# Fitting an antibody to a DUF3887 surface

This site on a bacterial DUF3887 domain-containing protein poses a mixed chemical problem. Acidic side chains, which are costly to pull out of water, share its helices, strands and loops with arginines and nonpolar groups. A binder has to cover that surface while compensating for the water it displaces.

All structures and binding outcomes here are computed, with no experiments behind them.

Target: MRQKTRSFAILVLTLLLLCGCRGNPLPVGMEEETLLKHGREAAVLLASGDYEEVLDRMREDVAAGVTVEEIQKLVIQQTDGAGVYKEIDSAMATGQSSDGETYGVAVIYCKYSKKNVLFRLAFDSDYELIGLEVRKP

Starting antibody Fv: VH: QVQLQQWGAGLLKPSETLSLTCGVYGESLIGYIWSWVRQPPGKRLEWIGEITYSGSTNYHPSLKSRVTISLDMSKNQFSLNLTSVTAADTAVYFCARAQEWIPYKMGPWGQGTLVTVSS VL: DIQMTQSPSFVSASVGDRVTITCRASQGVLKRLAWYQQKPGKAPKLVIYAASFLGSGVPSRFSGSGSGTEFTLTISSLQPEDFATYYCQHLNEYSSFGQGTKLEIK

Here is the predicted structure of the unmutated complex.
């Protein structure tokens, strides 16, 4: 049995334990409206297949170990059976911290013709993309 | 400040099981990959394997039949078991933190534990 | 299995010298490569990650370059505290280290 290949940048599996109606606070100095703007833009780029632009928005040290082909593979695999992208249904923001770094997560629910798709997009305090997850809710 | 502190028995007989634990202090296991690396005396570093905070493991093919890496989220610890040891398993063993999405950014490291397998 | 080969295996140099160490991967690894410094009896310390990015607290005299199969670590002006063994590391399907380059000061 083949062992799982170590994934970089394109598969950030973050467990967000949201209890009811509230997310964690955003990093100091990060504005929710701005985070969601970056999140919506990245989600649309992913949904439209503009993976080079997604990579260009990644922080340089994250982007250095990621390829367009890996992003494409992730999106195609995780949206399999969802049909064609239609629109953003809703969006929310939450904060998260790891190793003394706080970052913002934009959670973008996208409507596809057959099933919805969730994009979770992590941004640092300069609004550079540092992680993404794609899945069906 | 994140610190890794490791412990376990340092002297084994052939066929015994090596068991080491690494405690993580100052940060949660969540969001990282947790690794074991060893270094036989006077030789190169050898990557043993890793475990993600979600429990996925990846082991070096030469060791995977004998290696188990495990998490204990409640104690904020991770461990290494290596079964059926021989003298070839004599090494200094290090635990280390790795970034999940930034390639090959390992650190901090544990202090190292010399494990000697008698011949 | 990806083999990592460093050259030279040994360098003898003076304080102030420019030192270059190379690492060759038997298969392409993109920029998934790090450099570590190790002194006797100590854990390795990260110098360069993602081929060219400095680790935290690492002096700017260290630099890295390369992608694919060929990588270099350069120390622009060698200092006494830089004498150590240097290892490259890749991670693709799994990880491995080069055999090391021992840097000694004349």
């Amino acid at each position: 049995m083949r062992q799982k290949t170590r994934s970089f940048a394109i598969l950030v599996l973050t467990l967000l334990l949201l209890c009811g109606c509230r997310g964690n606070p955003l990093p100091v100095g990060m504005e929710e409206e701005t985070l969601l703007k970056h999140g919506r833009e990245a989600a649309v780029l992913l949904a439209s297949g503009d993976y080079e632009e997604v990579l260009d928005r990644m922080r340089e040290d994250v982007a250095a170990g990621v390829t367009v082909e890996e992003i494409q593979k992730l999106v195609i695999q995780q949206t399999d059976g969802a049909g064609v992208y239609k629109e953003i249904d809703s969006a929310m923001a939450t904060g998260q911290s790891s190793d003394g770094e706080t970052y913002g997560v934009a959670v973008i629910y996208c409507k596809y013709s057959k099933k919805n798709v969730l994009f979770r997009l992590a941004f640092d305090s300069d609004y550079e993309l540092i992680g993404l997850e794609v899945r069906k809710p | 400040q994140v610190q890794l502190q490791q412990w376990g028995a340092g002297l084994l007989k052939p066929s015994e099981t090596l068991s080491l634990t690494c405690g993580v202090y100052g940060e949660s296991l969540i969001g990282y990959i947790w690794s074991w690396v060893r270094q036989p005396p006077g030789k190169r570093l050898e990557w043993i394997g890793e475990i993600t905070y979600s429990g996925s493991t990846n082991y070096h093919p030469s060791l995977k039949s004998r290696v188990t890496i495990s998490l204990d989220m409640s104690k904020n610890q991770f461990s290494l078991n290596l079964t059926s040891v021989t003298a070839a398993d004599t090494a200094v063993y290090f635990c280390a933190r790795a970034q999940e999405w930034i390639p090959y950014k390992m650190g901090p490291w544990g202090q190292g534990t010399l494990v000697t397998v008698s011949s | 299995d990806i083999q990592m080969t460093q050259s030279p295996s040994f360098v003898s140099a003076s304080v102030g010298d420019r030192v270059t160490i190379t690492c060759r991967a038997s298969q392409g690894v993109l920029k998934r490569l790090a450099w570590y410094q190790q002194k006797p009896g100590k854990a390795p310390k990260l110098v360069i990650y993602a081929a060219s990015f400095l680790g935290s607290g690492v002096p700017s005299r260290f630099s890295g370059s390369g992608s694919g199969t060929e990588f270099t670590l350069t120390i622009s002006s060698l200092q006494p505290e830089d004498f150590a063994t240097y290892y490259c590391q890749h991670l693709n399907e799994y990880s491995s280290f080069g055999q090391g380059t021992k840097l000694e000061i004349k």

Numbering is sequential along each chain. Each candidate is made from, and compared with, the baseline: the best design so far.

## Heavy-chain N58Q/Q99Y/P103T

Heavy-chain Gln99 grazes target Asp99, while Asn58 and Pro103 make no lasting contact. The predicted effect on binding is negative. No reliable pose emerges, so contacts cannot explain the loss.

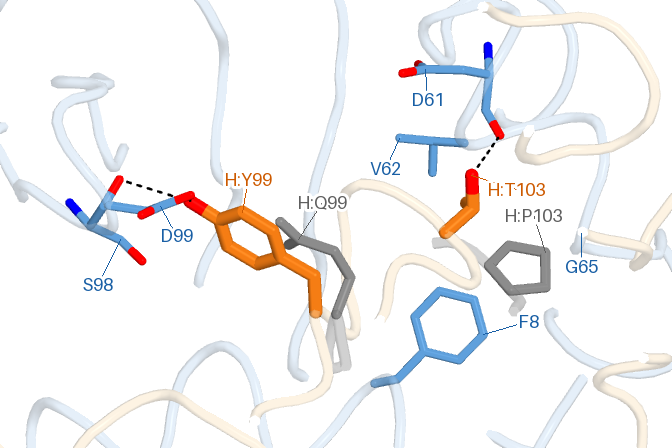
Heavy-chain Q99Y/P103T with target Asp61, Val62 and Asp99, showing old side chains in gray, new ones in orange and target residues in blue. Throughout, dashed lines are the polar contacts of just the one model drawn; a bond that most other predictions lack is treated as absent in the text.

## Heavy-chain Y59H/W101P/I102H

Heavy-chain Trp101 rests on target Ile130 and Ile102 on target Val62; Tyr59 has no steady partner. With these changes, the antibody is expected to bind much less tightly. Its placement is uncertain, but replacing hydrophobic side chains in CDR-H3 plausibly costs nonpolar packing.

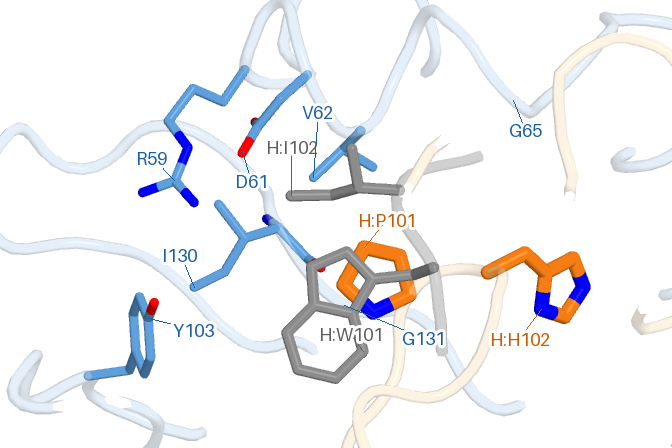
Heavy-chain W101P/I102H with target Val62, Tyr103 and Ile130.

## Heavy-chain I30L/A98Y and light-chain K31F

Of these residues, only light-chain Lys31 has a steady contact, against target Ala64. Per the model, the combination probably lowers affinity sharply. Without a dependable pose, the cause remains open.

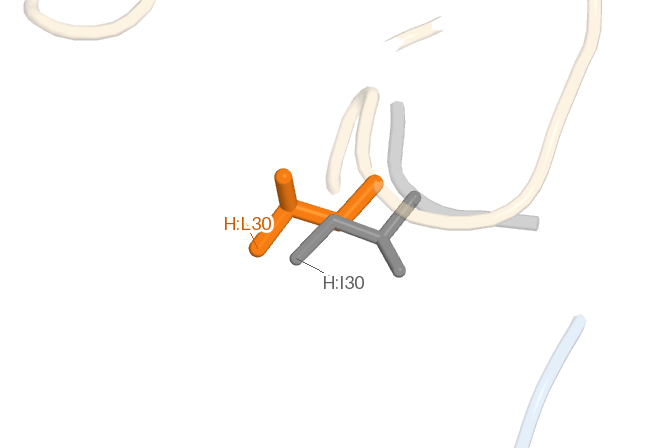
Heavy-chain I30L overlaid on the baseline pose, with no target residue close enough to draw.

## Heavy-chain Y53K

Tyr53, in CDR-H2, has no stable target contact at this stage. The computed effect on binding is roughly neutral, and the starting design remains the baseline. Lys53 forms a salt bridge with target Glu133, but the pose shifts and heavy-chain Tyr32 loses its packing against target Asp99. Gain and loss may cancel.

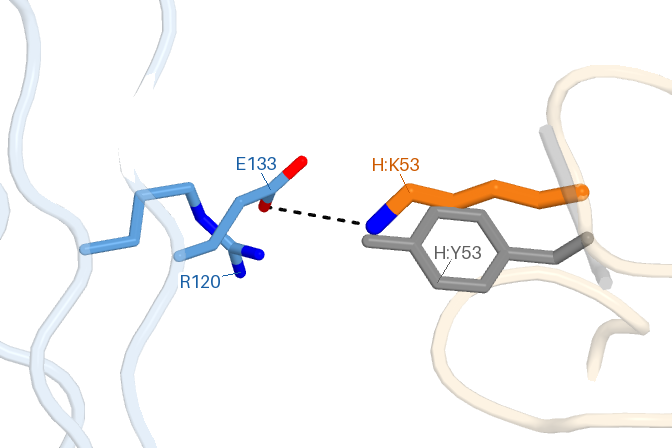
Heavy-chain Y53K with target Arg120 and Glu133, the old binder overlaid on the new pose.

## Heavy-chain G31P

Gly31, in CDR-H1, only brushes target Ser98. With G31P, the antibody is expected to bind more tightly, and this becomes the baseline. In an adjusted pose, Pro31 lies against target Gln96. Its ring offers surface that glycine lacks and may also steady the loop.

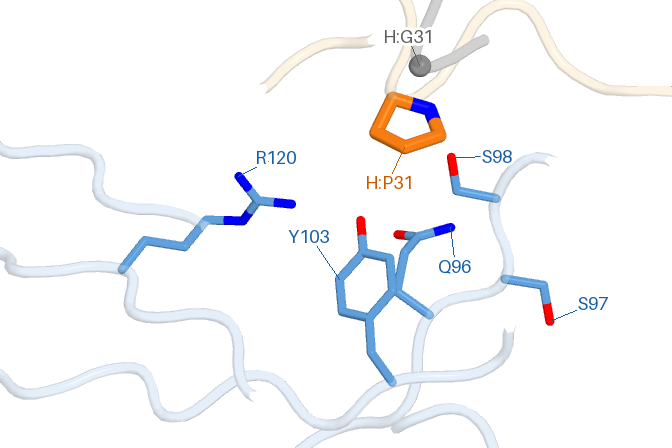
Heavy-chain G31P with target Gln96, Ser97 and Ser98.

## Heavy-chain I102L

Ile102 sits against target Asp61 and Val62. Per the model, I102L probably lowers affinity. The antibody shifts, bringing Leu102 to target Ser7, and despite new contacts elsewhere, heavy-chain Pro31 leaves target Gln96. In this background, moving a side-chain branch seems enough to favor a poorer arrangement.

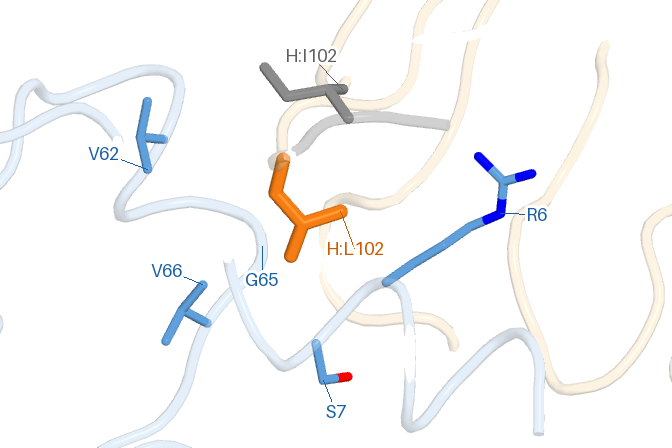
Heavy-chain I102L with target Ser7 and Val62, the old binder overlaid on the new pose.

## Light-chain A50R

Ala50, in CDR-L2, lightly touches target Asp61 and Ala64. The predicted effect is strongly negative, and no trustworthy pose results. Arginine could in principle pair with the aspartate, but there may be too little room for it.

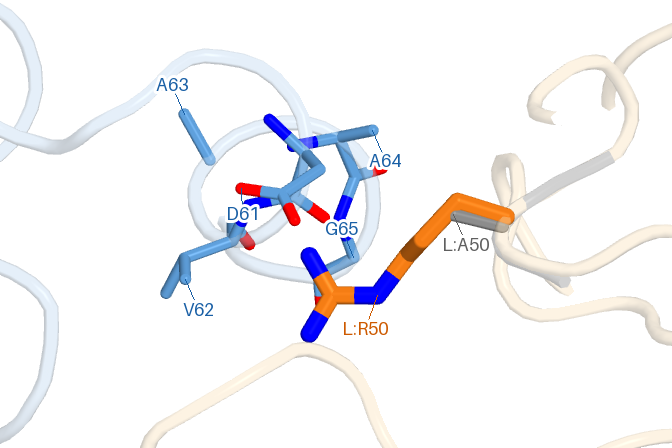
Light-chain A50R overlaid on the baseline pose, with target Asp61 and Ala64.

## Heavy-chain S56I/Q99P

Ser56 has no regular contact, while Gln99 hydrogen-bonds to target Ser98 and leans on target Asp99. With S56I/Q99P, tighter binding is expected, and both changes join the baseline. Pro99 keeps the packing without the hydrogen bond, and Ile56 finds no partner. Proline may preorganize CDR-H3, though neither change is tested alone.

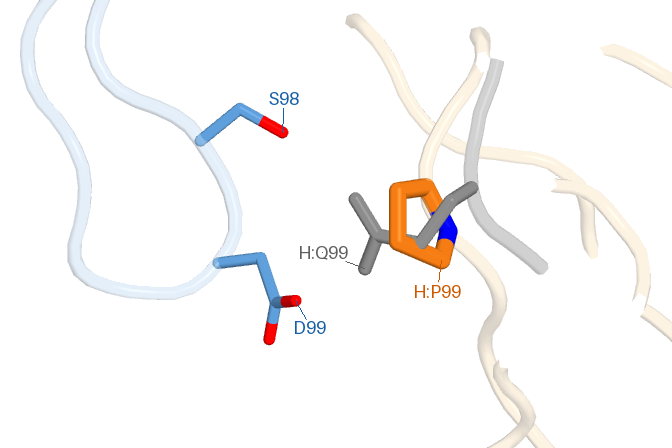
Heavy-chain Q99P with target Ser98 and Asp99.

## Heavy-chain P31G/P99Q and light-chain N92Y

Heavy-chain Pro31 covers target Gln96 and Ser98, and Pro99 meets target Asp99; light-chain Asn92 makes no steady contact. Per the model, these changes probably reduce affinity greatly. In the shifted pose, Gln99 still reaches target Asp99, but Gly31 and Tyr92 lack partners. Lost packing and looser loops are plausible causes.

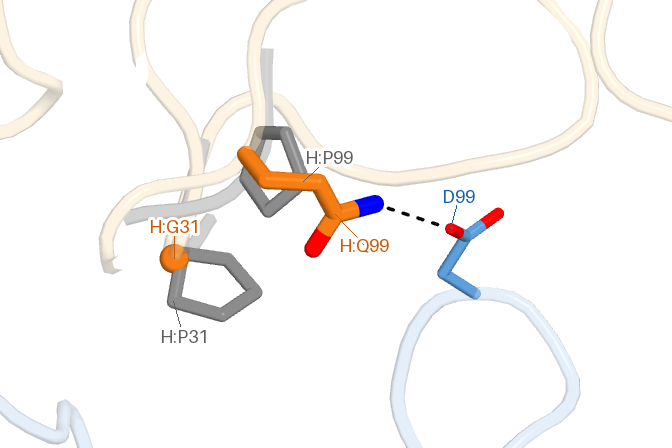
Heavy-chain P31G/P99Q with target Asp99, the old binder overlaid on the new pose.

## Heavy-chain R97H/W101Y and light-chain F53R

Heavy-chain Arg97 forms a salt bridge with target Asp99. Trp101 now hydrogen-bonds to target Tyr103 and lies across target Arg120, Ala122, Ile130, Gly131 and Leu132. Light-chain Phe53 covers target Glu60 and Asp61.

The modelled effect is strongly negative, with no convincing pose. Several contact regions change together, so blame cannot be assigned.

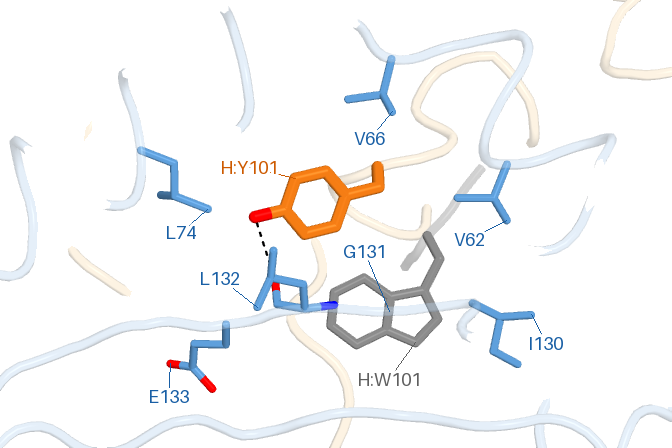
Heavy-chain W101Y with target Val62, Ile130, Gly131 and Leu132.

## Heavy-chain I102L and light-chain L30I/N92Y

Heavy-chain Ile102 touches target Val62, light-chain Leu30 touches target Thr67, and light-chain Asn92 remains unengaged. With these changes, the antibody is expected to bind more tightly, and all three enter the baseline.

Leu102 and Ile30 keep those partners, while Tyr92 skims target Glu70. The pose shifts, also placing heavy-chain Glu100 near the like-charged target Glu133. These contacts do not clearly explain the gain. Since I102L alone scores worse earlier, its effect may depend on the surrounding sequence.

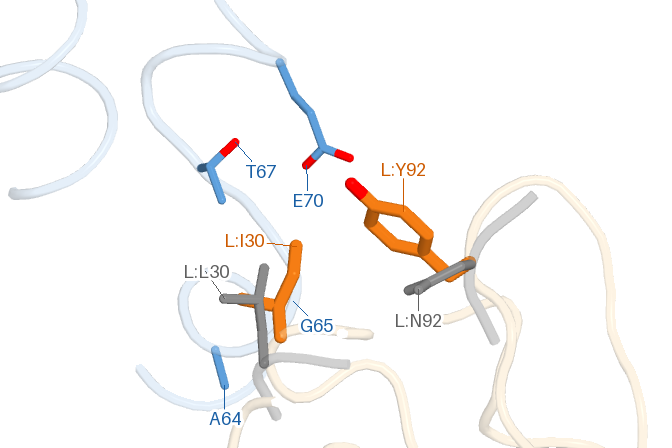
Light-chain L30I/N92Y with target Thr67 and Glu70.

## Heavy-chain P31N/E100D and light-chain F53N

Heavy-chain Pro31 meets target Gln96 and Ser98, Glu100 pairs with target Arg120, and light-chain Phe53 rests on target Glu60 and Asp61. Per the model, affinity probably falls steeply.

The antibody docks differently: Asn31 meets target Arg120, Asp100 pairs with target Arg135, and Asn53 only brushes the helix around target Asp61. Losing the rings and shortening the acid may undermine the earlier fit.

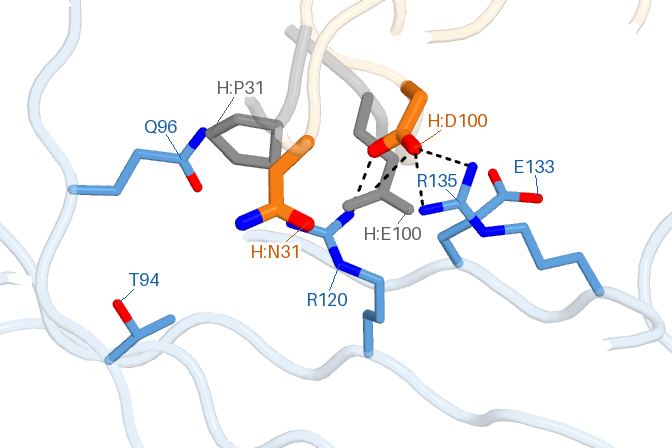
Heavy-chain P31N/E100D with target Gln96, Arg120 and Arg135, the old binder overlaid on the new pose.

## Heavy-chain E100K and light-chain I30T

Heavy-chain Glu100 attracts target Arg120 but lies near target Glu133; light-chain Ile30 contacts target Thr67. The predicted effect is strongly negative.

Lys100 forms a salt bridge with target Glu133, and Thr30 keeps only glancing contacts. As the pose moves, heavy-chain Tyr53 switches its hydrogen bond from target Arg120 to Glu133, and heavy-chain Trp101 also leaves that arginine. The new pairings apparently cannot repay these losses.

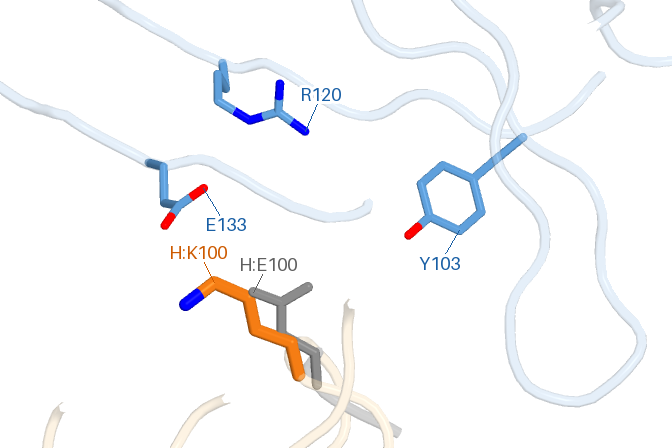
Heavy-chain E100K with target Tyr103, Arg120 and Glu133.

## Heavy-chain R97A/P99V

Both residues engage target Asp99, Arg97 by charge and Pro99 by packing. With R97A/P99V, much weaker binding is expected. Ala97 loses contact, Val99 barely reaches the target, and heavy-chain Pro31 slips off target Gln96 and Ser98. The salt bridge and proline may together hold this edge in place.

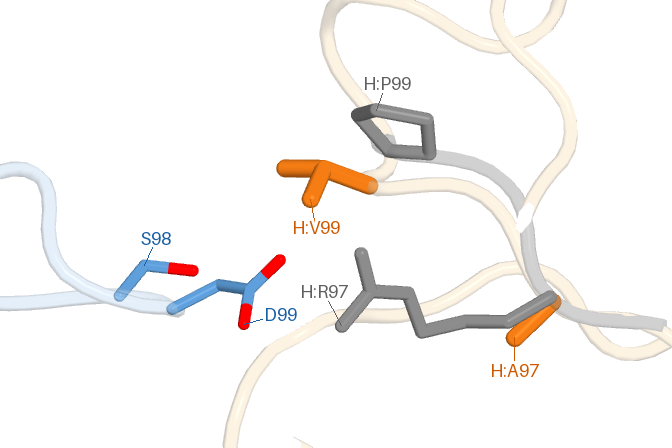
Heavy-chain R97A/P99V with target Ser98 and Asp99, the old binder overlaid on the new pose.

## Heavy-chain W101Q

Trp101 spans the target strands around Ala122 and Ile130 and hydrogen-bonds to target Tyr103. Per the model, W101Q probably cuts affinity severely. The pose shifts, leaving Gln101 faintly touching target Ala9, Ile10, Leu11 and Tyr103, and CDR-H1 loses packing too. A flexible amide seems a poor substitute for the broad indole ring.

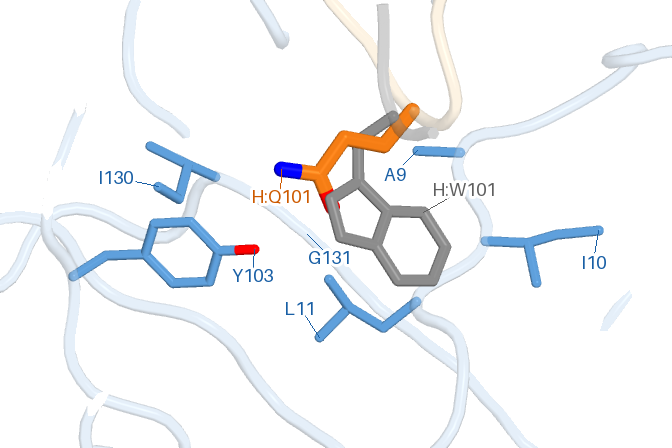
Heavy-chain W101Q with target Ile10, Tyr103 and Ile130, the old binder overlaid on the new pose.

## Heavy-chain Y53K/R97Q/K105L

Tyr53 hydrogen-bonds to target Arg120, while Arg97 and Lys105 form salt bridges with target Asp99. The computed effect is strongly negative. None of the replacements holds a contact, and the shifted pose separates heavy-chain Glu100 from target Arg120. Dismantling these polar networks is the likely cost.

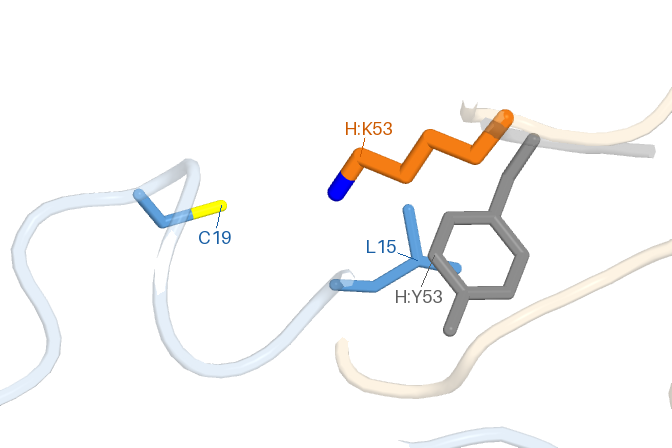
Heavy-chain Y53K with target Leu15 and Cys19, the old binder overlaid on the new pose.

## What this target wants

The best design carries heavy-chain G31P/S56I/Q99P/I102L and light-chain L30I/N92Y. It is predicted to bind far better than the start, with a confidently modelled interface.

Final antibody: VH: QVQLQQWGAGLLKPSETLSLTCGVYGESLIPYIWSWVRQPPGKRLEWIGEITYSGITNYHPSLKSRVTISLDMSKNQFSLNLTSVTAADTAVYFCARAPEWLPYKMGPWGQGTLVTVSS VL: DIQMTQSPSFVSASVGDRVTITCRASQGVIKRLAWYQQKPGKAPKLVIYAASFLGSGVPSRFSGSGSGTEFTLTISSLQPEDFATYYCQHLYEYSSFGQGTKLEIK

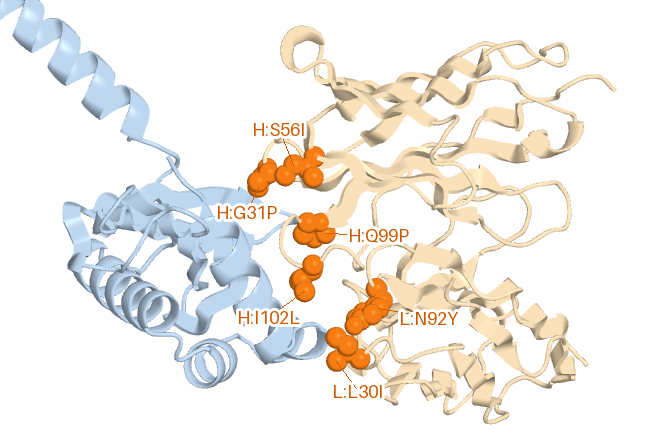
The final complex, with the target pale blue, the antibody pale orange and side chains that differ from the start as orange spheres.

The predictions favor a large aromatic ring, heavy-chain Trp101, on the target's strands, with aliphatic Leu102 against target Val62. Around them, they favor matched polar groups: positive heavy-chain Arg97 and Lys105 at target Asp99, heavy-chain Tyr32 bonding to that aspartate's backbone, and heavy-chain Glu100 and Tyr53 at target Arg120. Prolines at heavy-chain 31 and 99 suit the target stretch from Gln96 to Asp99, although only Pro31 earns individual credit.

On the light chain, the favored design sets aromatic Tyr49 and Phe53 against target Asp61, aliphatic Ile30 against target Thr67, and positive Arg32 against target Glu70.

The predictions discourage replacing heavy-chain Trp101 with a smaller polar residue, putting bulky arginine at light-chain 50, and combinations that strip partners from target Asp99 or Arg120. Adding positive charge simply because the site is acidic brings no predicted gain in these candidates.